Scientist: The target is a four helix bundle protein from Bacteria.
Target sequence: MGEEKENIIVDKSYAFALRVIKLYKYLTLEQREFVLAKQLLRSGTSIGANVEEAIAASSKADFVHKLNIAAKEARETSYWLRLLKDSQYIPENAFDSIHEDCLEIRKIISKILITMKSNS
Starting binder, 94 residues: SPEPSSPDNPEYREFMLELAIVKTRVYLEHSIDDLPNVIEKYRAAKAGEPPGDDPFEEVGEEELRRAIERVKRRIERLARRLIRLLREERRNNQ

A model of the two together, with the target as the first chain:
Amino acid sequence: MGEEKENIIVDKSYAFALRVIKLYKYLTLEQREFVLAKQLLRSGTSIGANVEEAIAASSKADFVHKLNIAAKEARETSYWLRLLKDSQYIPENAFDSIHEDCLEIRKIISKILITMKSNS
Amino acid sequence: SPEPSSPDNPEYREFMLELAIVKTRVYLEHSIDDLPNVIEKYRAAKAGEPPGDDPFEEVGEEELRRAIERVKRRIERLARRLIRLLREERRNNQ
């Protein structure tokens, strides 16, 4: 059996959570924005937390359920990022970069979910 | 029912094999799609163009070169793993 330890969605969602924390610090310390920043922090770090829960799944239904929650959190995170950009709390170039990471995670999760469901 | 997550549980084994195949295919496709993007970033950095406009992280030419190598190796590992997993699936279906 292969001993591959690499798990792209785990690695990317963890790295994304760290970028969300950096953005949270920028919003609270430099922009003095606390309300949307807290929403972003919760949803953005929850993506990886639910990916970690999906890894521990003991059934296909459990795995799909947890990964769907991660997908929901990623969609919510995209919404907060767009609000922060459109309300001019973050520069457009910073938004483009971190939002691209969020969309990448959404795409990977979606492909896994679509394929798992079609195999049913 | 006994141990739903036991390696001896045939439904759990089937789930884990299915999941491994799906993840490996998705990750392989993703890595193949990502390779041109990393190469484009490397080419821009080598030509002296500013890197992408991430104000919180900049990546230099040498790091981008290493990223290309990492993605290429990942593609090779994922392709080999997919072949192994498909052979296992075929054996289980005999």
Every structure and every binding effect discussed here is a model's estimate, not a measurement. First variant: tell me whether Y12Q + F15M + H30Y, all on the binder's first helix, affects how the binder binds the target.

Colleague: It seems to: predicted binding weakens, by a large margin, so the starting design stays the best design so far. Phe15 lies against the target's Ser58, Ser59, Lys60, Phe63 and Met116, while Met15 keeps only Ser59 and Lys60. Gln12 gains a hydrogen bond to the backbone of Ser58, and Tyr30 keeps His30's neighbours and its bond to Glu104, adding one to Lys12. The binder's Glu18 also loses Met116 and Asn119. Losing an aromatic ring beside Phe63 may be the main cost, but the three swaps came together.

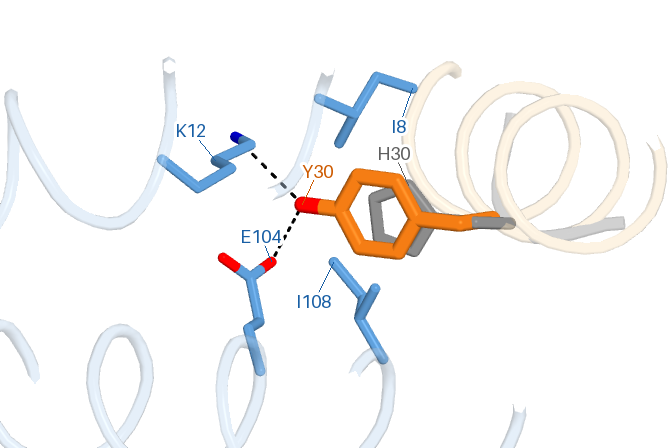
Close-up of H30Y with the target's Ile8, Lys12, Glu104 and Ile108; the old side chain is gray, the new one orange and the target's residues blue. In every panel, a dashed line is a polar contact in that particular model; some don't hold up in repeat predictions, and the text doesn't count them.

Scientist: Next, D33N + R74V + R81K, the first on helix 1 and the others on helix 2. Is the effect on binding to the target increased, decreased or unchanged?

Colleague: Unchanged, as far as the model can tell, and none of the three is kept. Arg74 forms a salt bridge with the target's Glu6 and also touches Ile8; Val74 only rests against Glu6. The binder's Arg77 also pairs with Glu6 in the starting design, which may be why losing one charge costs so little. Positions 33 and 81 have little or no contact before or after.

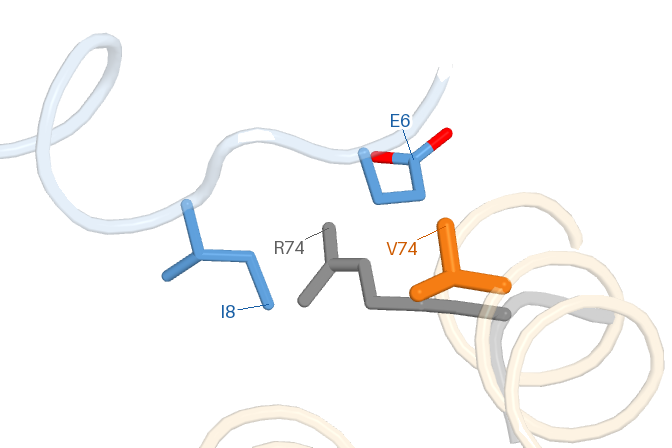
Close-up of R74V with the target's Glu6 and Ile8.

Scientist: Quick q: does Y27I + H30W + E88W make the binder bind the target better? Positions 27 and 30 are on helix 1, 88 on helix 2.

Colleague: No, it is predicted to bind far worse, and the best design so far is untouched. Tyr27 hydrogen-bonds to the target's Asn7 and lies against Asn7, Ile8, Ile9 and Ile108; Ile27 reaches only Ile8. Trp30 keeps His30's neighbours but loses the hydrogen bond to Glu104. Position 88 touches nothing either way. The smaller, non-aromatic side chain at 27 probably leaves much of that surface uncovered, though its share of the loss isn't isolated.

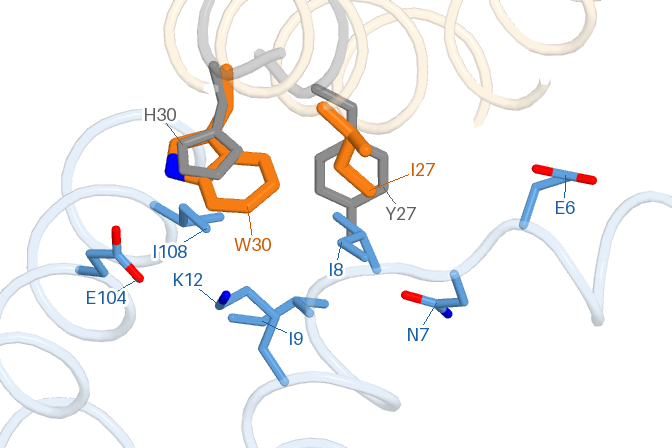
Close-up of Y27I and H30W with the target's Glu6, Asn7, Ile8, Ile9, Lys12, Glu104 and Ile108.

Scientist: Could I trouble you to assess whether M16R + D53Q + R74S gives a better or a worse binder? That's one swap on helix 1, one in the loop between the helices and one on helix 2.

Colleague: A better binder, by prediction, so all three swaps carry forward in a new best design. Met16 has no steady contact, whereas Arg16 hydrogen-bonds to the backbone of the target's Ile55 and Ala57. Residue 53 keeps its own backbone hydrogen bond to Asn93. Ser74 trades the salt bridge with Glu6 for a hydrogen bond. The new bonds from Arg16 are the clearest gain, but nothing here separates them from the other two swaps.

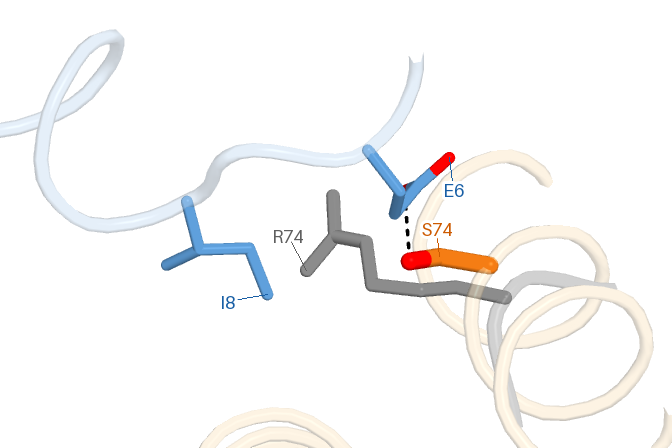
Close-up of R74S with the target's Glu6 and Ile8.

Scientist: On that design, would S31G + D54E + F56Y tighten or loosen the grip on the target? Ser31 is on helix 1; the other two are in the loop.

Colleague: Loosen it, the model expects, so these swaps are dropped. Phe56 sits among the target's Leu23, Tyr26 and Ala94; Tyr56 keeps Leu23, gains Lys22 and loses the other two. Glu54 holds Asp54's salt bridge with Arg19 and its hydrogen bond to Ser97. Some contacts even appear elsewhere, including a salt bridge from the binder's Lys41 to Glu100. The added hydroxyl may suit this greasy spot poorly, but the contacts don't settle it.

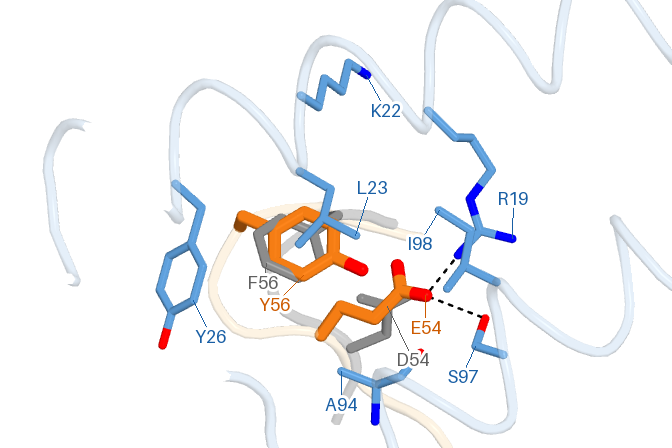
Close-up of D54E and F56Y with the target's Arg19, Lys22, Leu23, Tyr26, Ala94, Ser97 and Ile98.

Scientist: Tell me whether L19A + K23M + E57H, two swaps on helix 1 and one in the loop, affects how the binder binds the target.

Colleague: It seems to: predicted binding improves, and all three join the best design so far. Ala19 keeps Phe63 but gives up Met116. Lys23 has a salt bridge with the target's Glu4; Met23 instead lies against Ile55, Phe63 and Ile112. His57 stays beside Arg19 without Glu57's salt bridge to it or hydrogen bond to Ser97, and Glu57's crowding with Asp101, another negative charge, is gone. A greasy side chain at 23 plausibly suits those greasy neighbours, but the credit is shared.

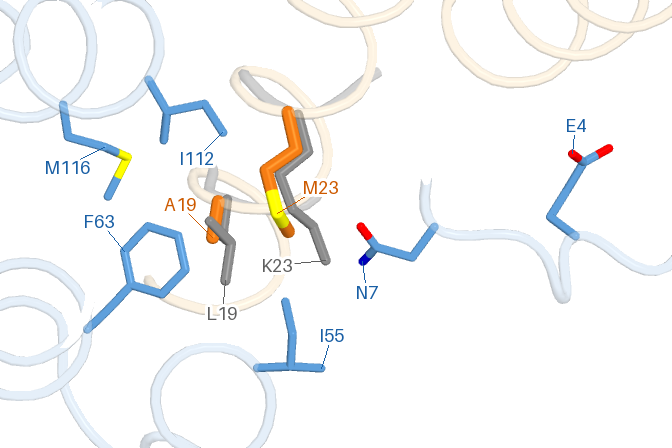
Close-up of L19A and K23M with the target's Glu4, Asn7, Ile55, Phe63, Ile112 and Met116.

Scientist: Now Y27K + S31Y + R84P, with 27 and 31 on helix 1 and 84 on helix 2. Increased, decreased or unchanged?

Colleague: Decreased, and strongly, by prediction; nothing is carried over. Lys27 hydrogen-bonds to the backbone of the target's Glu6 and touches Glu6, Asn7 and Ile8, but loses Ile9 and Ile108. Tyr31 gains Ile8, and position 84 has no contact. Elsewhere, Ala19 comes away from Phe63 and Lys41 from Glu100. A charged side chain is probably a poor stand-in for a ring near those isoleucines, though the other swaps may contribute.

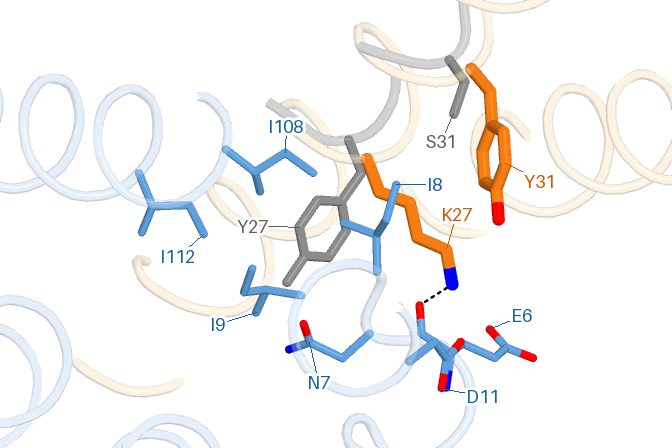
Close-up of Y27K and S31Y with the target's Glu6, Asn7, Ile8, Ile9, Asp11, Ile108 and Ile112.

Scientist: Quick q: does S5G + Y27F + D33E make it bind better? Ser5 is in the N-terminal loop, the others on helix 1.

Colleague: No, predicted binding stays about the same, and the best design so far keeps its Ser5, Tyr27 and Asp33. Phe27 loses the hydrogen bond to the target's Asn7 but still covers Asn7, Ile8, Ile9 and Ile108. Glu33 gains salt bridges with Lys107 and Lys111, and residue 5 is only marginally near Ser58 in both forms. It looks as if the ring matters more at 27 than the hydroxyl, unless the new salt bridges hide a small cost.

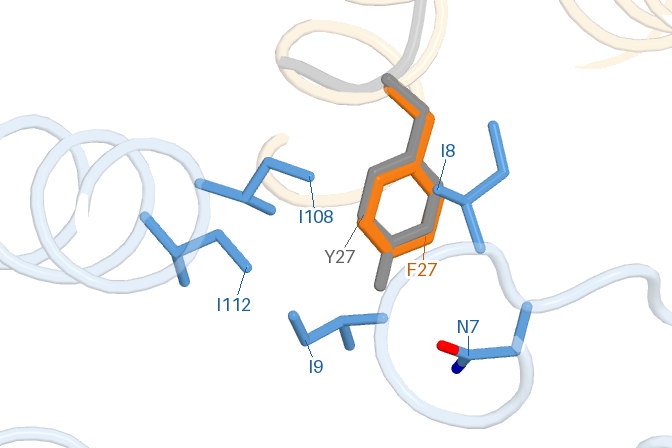
Close-up of Y27F with the target's Asn7, Ile8, Ile9, Ile108 and Ile112.

Scientist: Does F15T + M23L + R81S turn this into a better or a worse binder? Two are on helix 1, the last on helix 2.

Colleague: A much worse binder, according to the model, so the swaps are discarded. In the current design Phe15 covers the target's Ala57, Ser58, Ser59, Lys60 and Phe63; Thr15 keeps only Ser59 and Lys60. Leu23 holds Phe63 and Ile112 but loses Ile55. Ala19 also loses Phe63. Threonine is likely too small and polar to replace the ring, though M23L may share the blame.

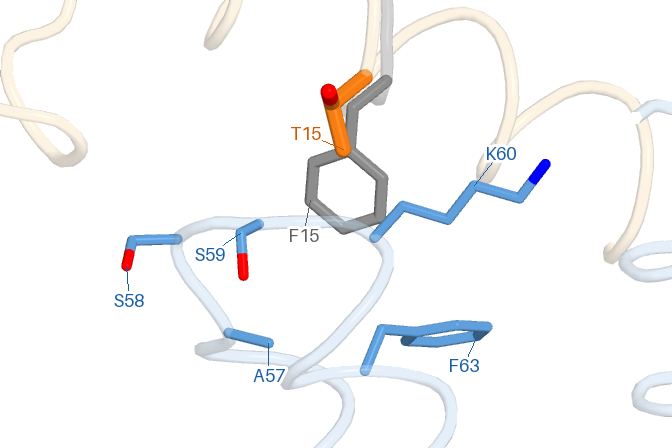
Close-up of F15T with the target's Ala57, Ser58, Ser59, Lys60 and Phe63.

Scientist: Would V26L + D54E + R81E tighten or loosen the grip? That's helix 1, the loop and helix 2.

Colleague: Loosen it a great deal, in the prediction, and the best design so far stands. The contacts don't account for so large a drop. Leu26 touches the same Lys111 and Ile112 as Val26, and Glu54 keeps the salt bridge with the target's Arg19 and the bond to Ser97, losing only its packing against Ala94 and Ser97. Around them, Phe15 leaves Ser58 and Ala19 moves from Phe63 to Met116. The bulkier leucine may push the helix slightly, but that is a guess.

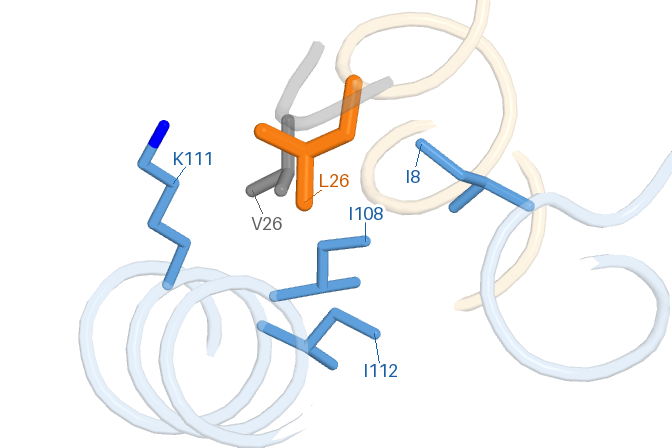
Close-up of V26L with the target's Ile8, Ile108, Lys111 and Ile112.

Scientist: Tell me whether S5G + R16K + Y27F affects binding. Residue 5 is in the N-terminal loop, 16 and 27 on helix 1.

Colleague: It doesn't appear to, by prediction, and the design stays as it was. Lys16 still hydrogen-bonds to the backbone of the target's Ile55 but not to that of Ala57. Phe27 again keeps Tyr27's four neighbours without the bond to Asn7. A positive charge able to hydrogen-bond seems to be enough at 16.

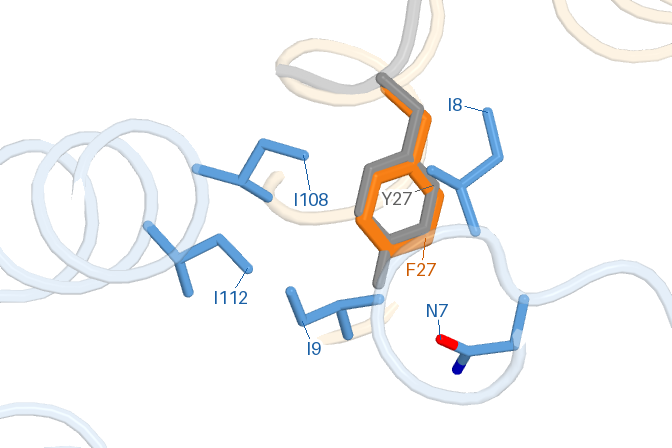
Close-up of Y27F with the target's Asn7, Ile8, Ile9, Ile108 and Ile112.

Scientist: How would you classify F15M + D34L + F56V: increased, decreased or unchanged? The first two are on helix 1, the third in the loop.

Colleague: Decreased, with a large predicted loss, so none is adopted. Met15 keeps the target's Ser58, Ser59 and Lys60 but loses Ala57 and Phe63. Val56 loses Lys22, Leu23, Tyr26 and Ala94 altogether. Leu34 removes a negative charge sitting near Glu104, with no visible benefit. The loop loosens too: Asp54 drops its salt bridge with Arg19. Two rings replaced by smaller side chains probably explain much of this, in unknown proportion.

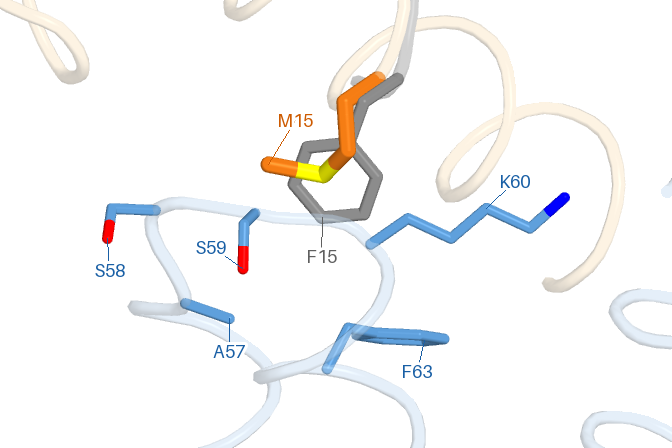
Close-up of F15M with the target's Ala57, Ser58, Ser59, Lys60 and Phe63.

Scientist: Quick q: does F15S + Y27I + R84N help? Two on helix 1, one on helix 2.

Colleague: No, it is predicted to bind far worse, and the swaps go no further. Ser15 keeps only the target's Ser59 and Lys60. Ile27 holds Ile8 and Ile9 but loses Asn7 and Ile108. Position 84 contacts nothing. Both rings are gone at once, so the likely cause is lost greasy coverage, but the two can't be told apart.

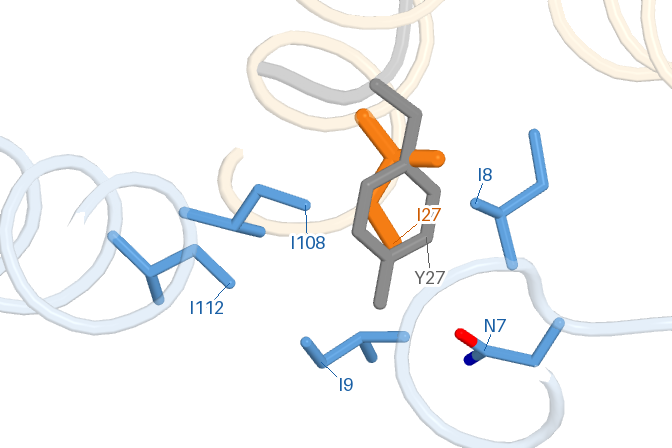
Close-up of Y27I with the target's Asn7, Ile8, Ile9, Ile108 and Ile112.

Scientist: Could you judge whether Y27P + D33V + K41R, all on helix 1, makes a better or a worse binder?

Colleague: A far worse one, the model predicts, and the best design so far is unchanged. Pro27 touches only the target's Ile8. Val33 makes no steady contact, and Arg41 loses Lys41's salt bridge with Glu100 despite having the same charge. Proline is a poor fit inside a helix and brings no aromatic ring, so it is the leading suspect, not a proven one.

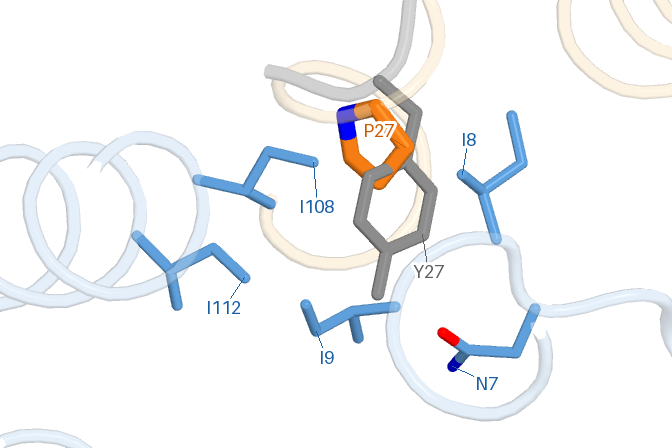
Close-up of Y27P with the target's Asn7, Ile8, Ile9, Ile108 and Ile112.

Scientist: Would A19T + D34E + R84Q tighten or loosen the grip? Positions 19 and 34 are on helix 1, 84 on helix 2.

Colleague: Neither, likely; the prediction is about level, and the swaps aren't kept. Thr19 stays on the target's Phe63 and adds Met116, while Arg16 loses its bond to the backbone of Ala57. Glu34 sits near Glu104 just as Asp34 does, like charge facing like. Small side chains seem interchangeable at 19.

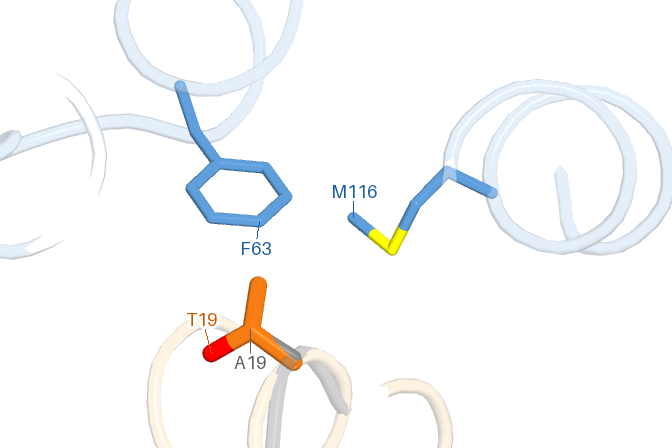
Close-up of A19T with the target's Phe63 and Met116.

Scientist: Tell me whether R16K + D33E + R84Y, two on helix 1 and one on helix 2, affects binding.

Colleague: It doesn't appear to, in the model's estimate, so Arg16, Asp33 and Arg84 remain. Lys16 keeps the bond to the backbone of the target's Ile55 and loses the one to Ala57. Glu33 forms salt bridges with Lys107 and Lys111, and Tyr84 touches nothing. Those salt bridges may add little because they lie at the edge, though they could be offsetting a small loss at 16.

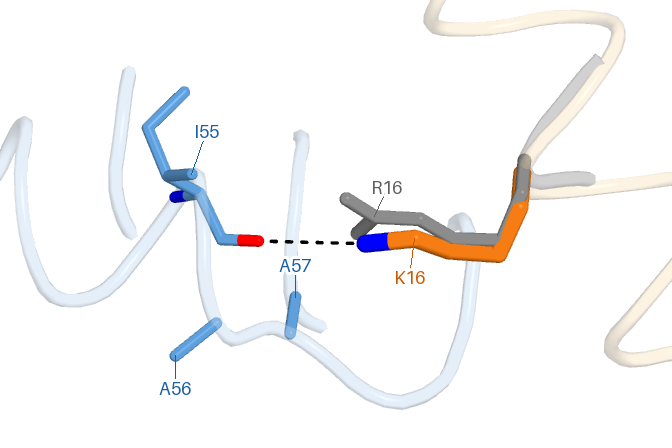
Close-up of R16K with the target's Ile55, Ala56 and Ala57.

Scientist: And Y27W + P55K + R81M, on helix 1, in the loop and on helix 2: increased, decreased or unchanged?

Colleague: Decreased, by a wide predicted margin, and the best design so far holds. Trp27 keeps the target's Ile8, Ile9 and Ile108 and adds Lys12, but loses Asn7. Lys55 gains Tyr26 and a salt bridge with Glu30. Meanwhile Glu18 leaves Lys60 and Phe56 leaves Lys22. Tryptophan may simply be too big for the space at 27, but P55K and R81M are not cleared.

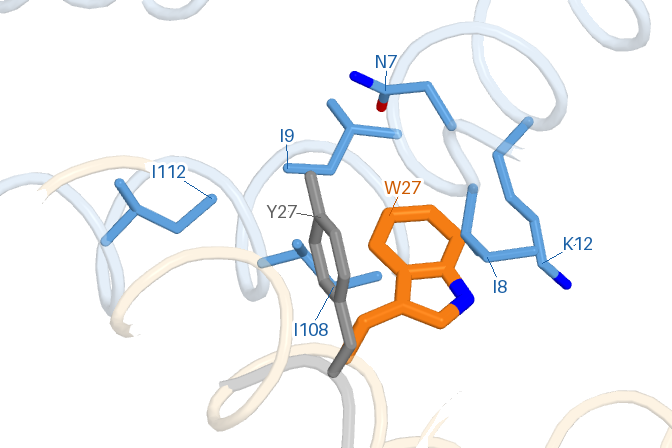
Close-up of Y27W with the target's Asn7, Ile8, Ile9, Lys12, Ile108 and Ile112.

Scientist: Quick q: does F15L + E18D + H30Y, all on helix 1, make it bind better?

Colleague: No, far worse by prediction, and the swaps are rejected. Leu15 keeps the target's Ser58, Ser59 and Lys60 but loses Ala57 and Phe63. Glu18 has a salt bridge with Lys60, a hydrogen bond to Asn119 and contact with Met116; Asp18 has none of these. Tyr30 gains Ile8 and Lys12, which doesn't rescue the design. Aspartate's shorter side chain probably can't reach, but F15L may cost as much.

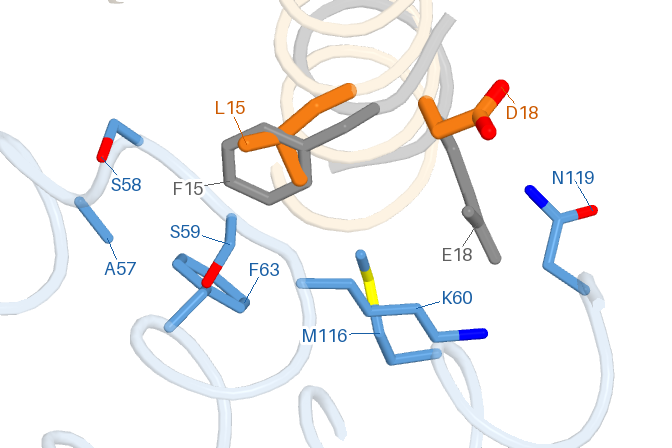
Close-up of F15L and E18D with the target's Ala57, Ser58, Ser59, Lys60, Phe63, Met116 and Asn119.

Scientist: So which design comes out on top overall?

Colleague: The one carrying M16R + D53Q + R74S + L19A + K23M + E57H, predicted to bind better than the starting design.
Final binder sequence: SPEPSSPDNPEYREFRLEAAIVMTRVYLEHSIDDLPNVIEKYRAAKAGEPPGQDPFHEVGEEELRRAIERVKRSIERLARRLIRLLREERRNNQ

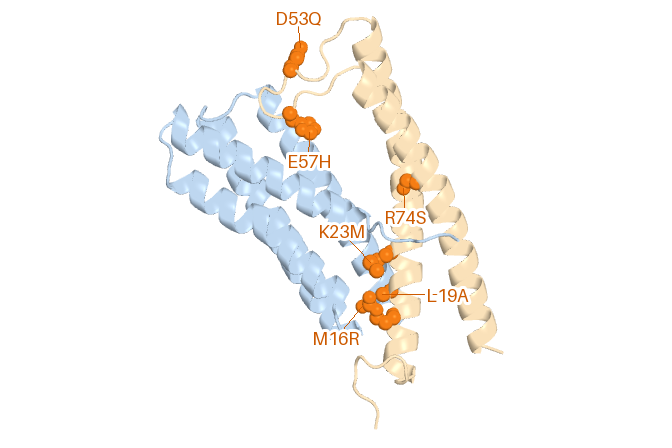
The whole final complex, with the target pale blue, the binder pale orange and the side chains that differ from the start as orange spheres.

Scientist: What does this target want from a binder, then?

Colleague: The predictions favor a first helix with aromatic rings at two places. At 15, phenylalanine covers Ala57 and Phe63; Met, Leu, Thr and Ser all appear in variants with large losses. At 27, Tyr and Phe look equivalent over Ile8, Ile9 and Ile108, while Ile, Lys, Pro and Trp all accompany large losses. Those swaps always had company, so the pattern is strong but not proof.

Between the rings, the favored choices are Arg or Lys at 16 to reach the backbone near Ile55, a small residue at 19 beside Phe63, and methionine at 23 among Ile55, Phe63 and Ile112. Keeping Glu18, which pairs with Lys60, looks prudent, as does keeping His30, since Tyr and Trp there appear only in losing variants.

In the loop, Asp54 pairs with Arg19 and Phe56 fills the spot by Leu23, Tyr26 and Ala94; their replacements did poorly, again in company. Positions 5, 33 and 74 look more forgiving. What to avoid is shrinking or charging the ring positions, putting proline in the helix at 27, and counting on extra salt bridges at the edge to make up for lost greasy contact.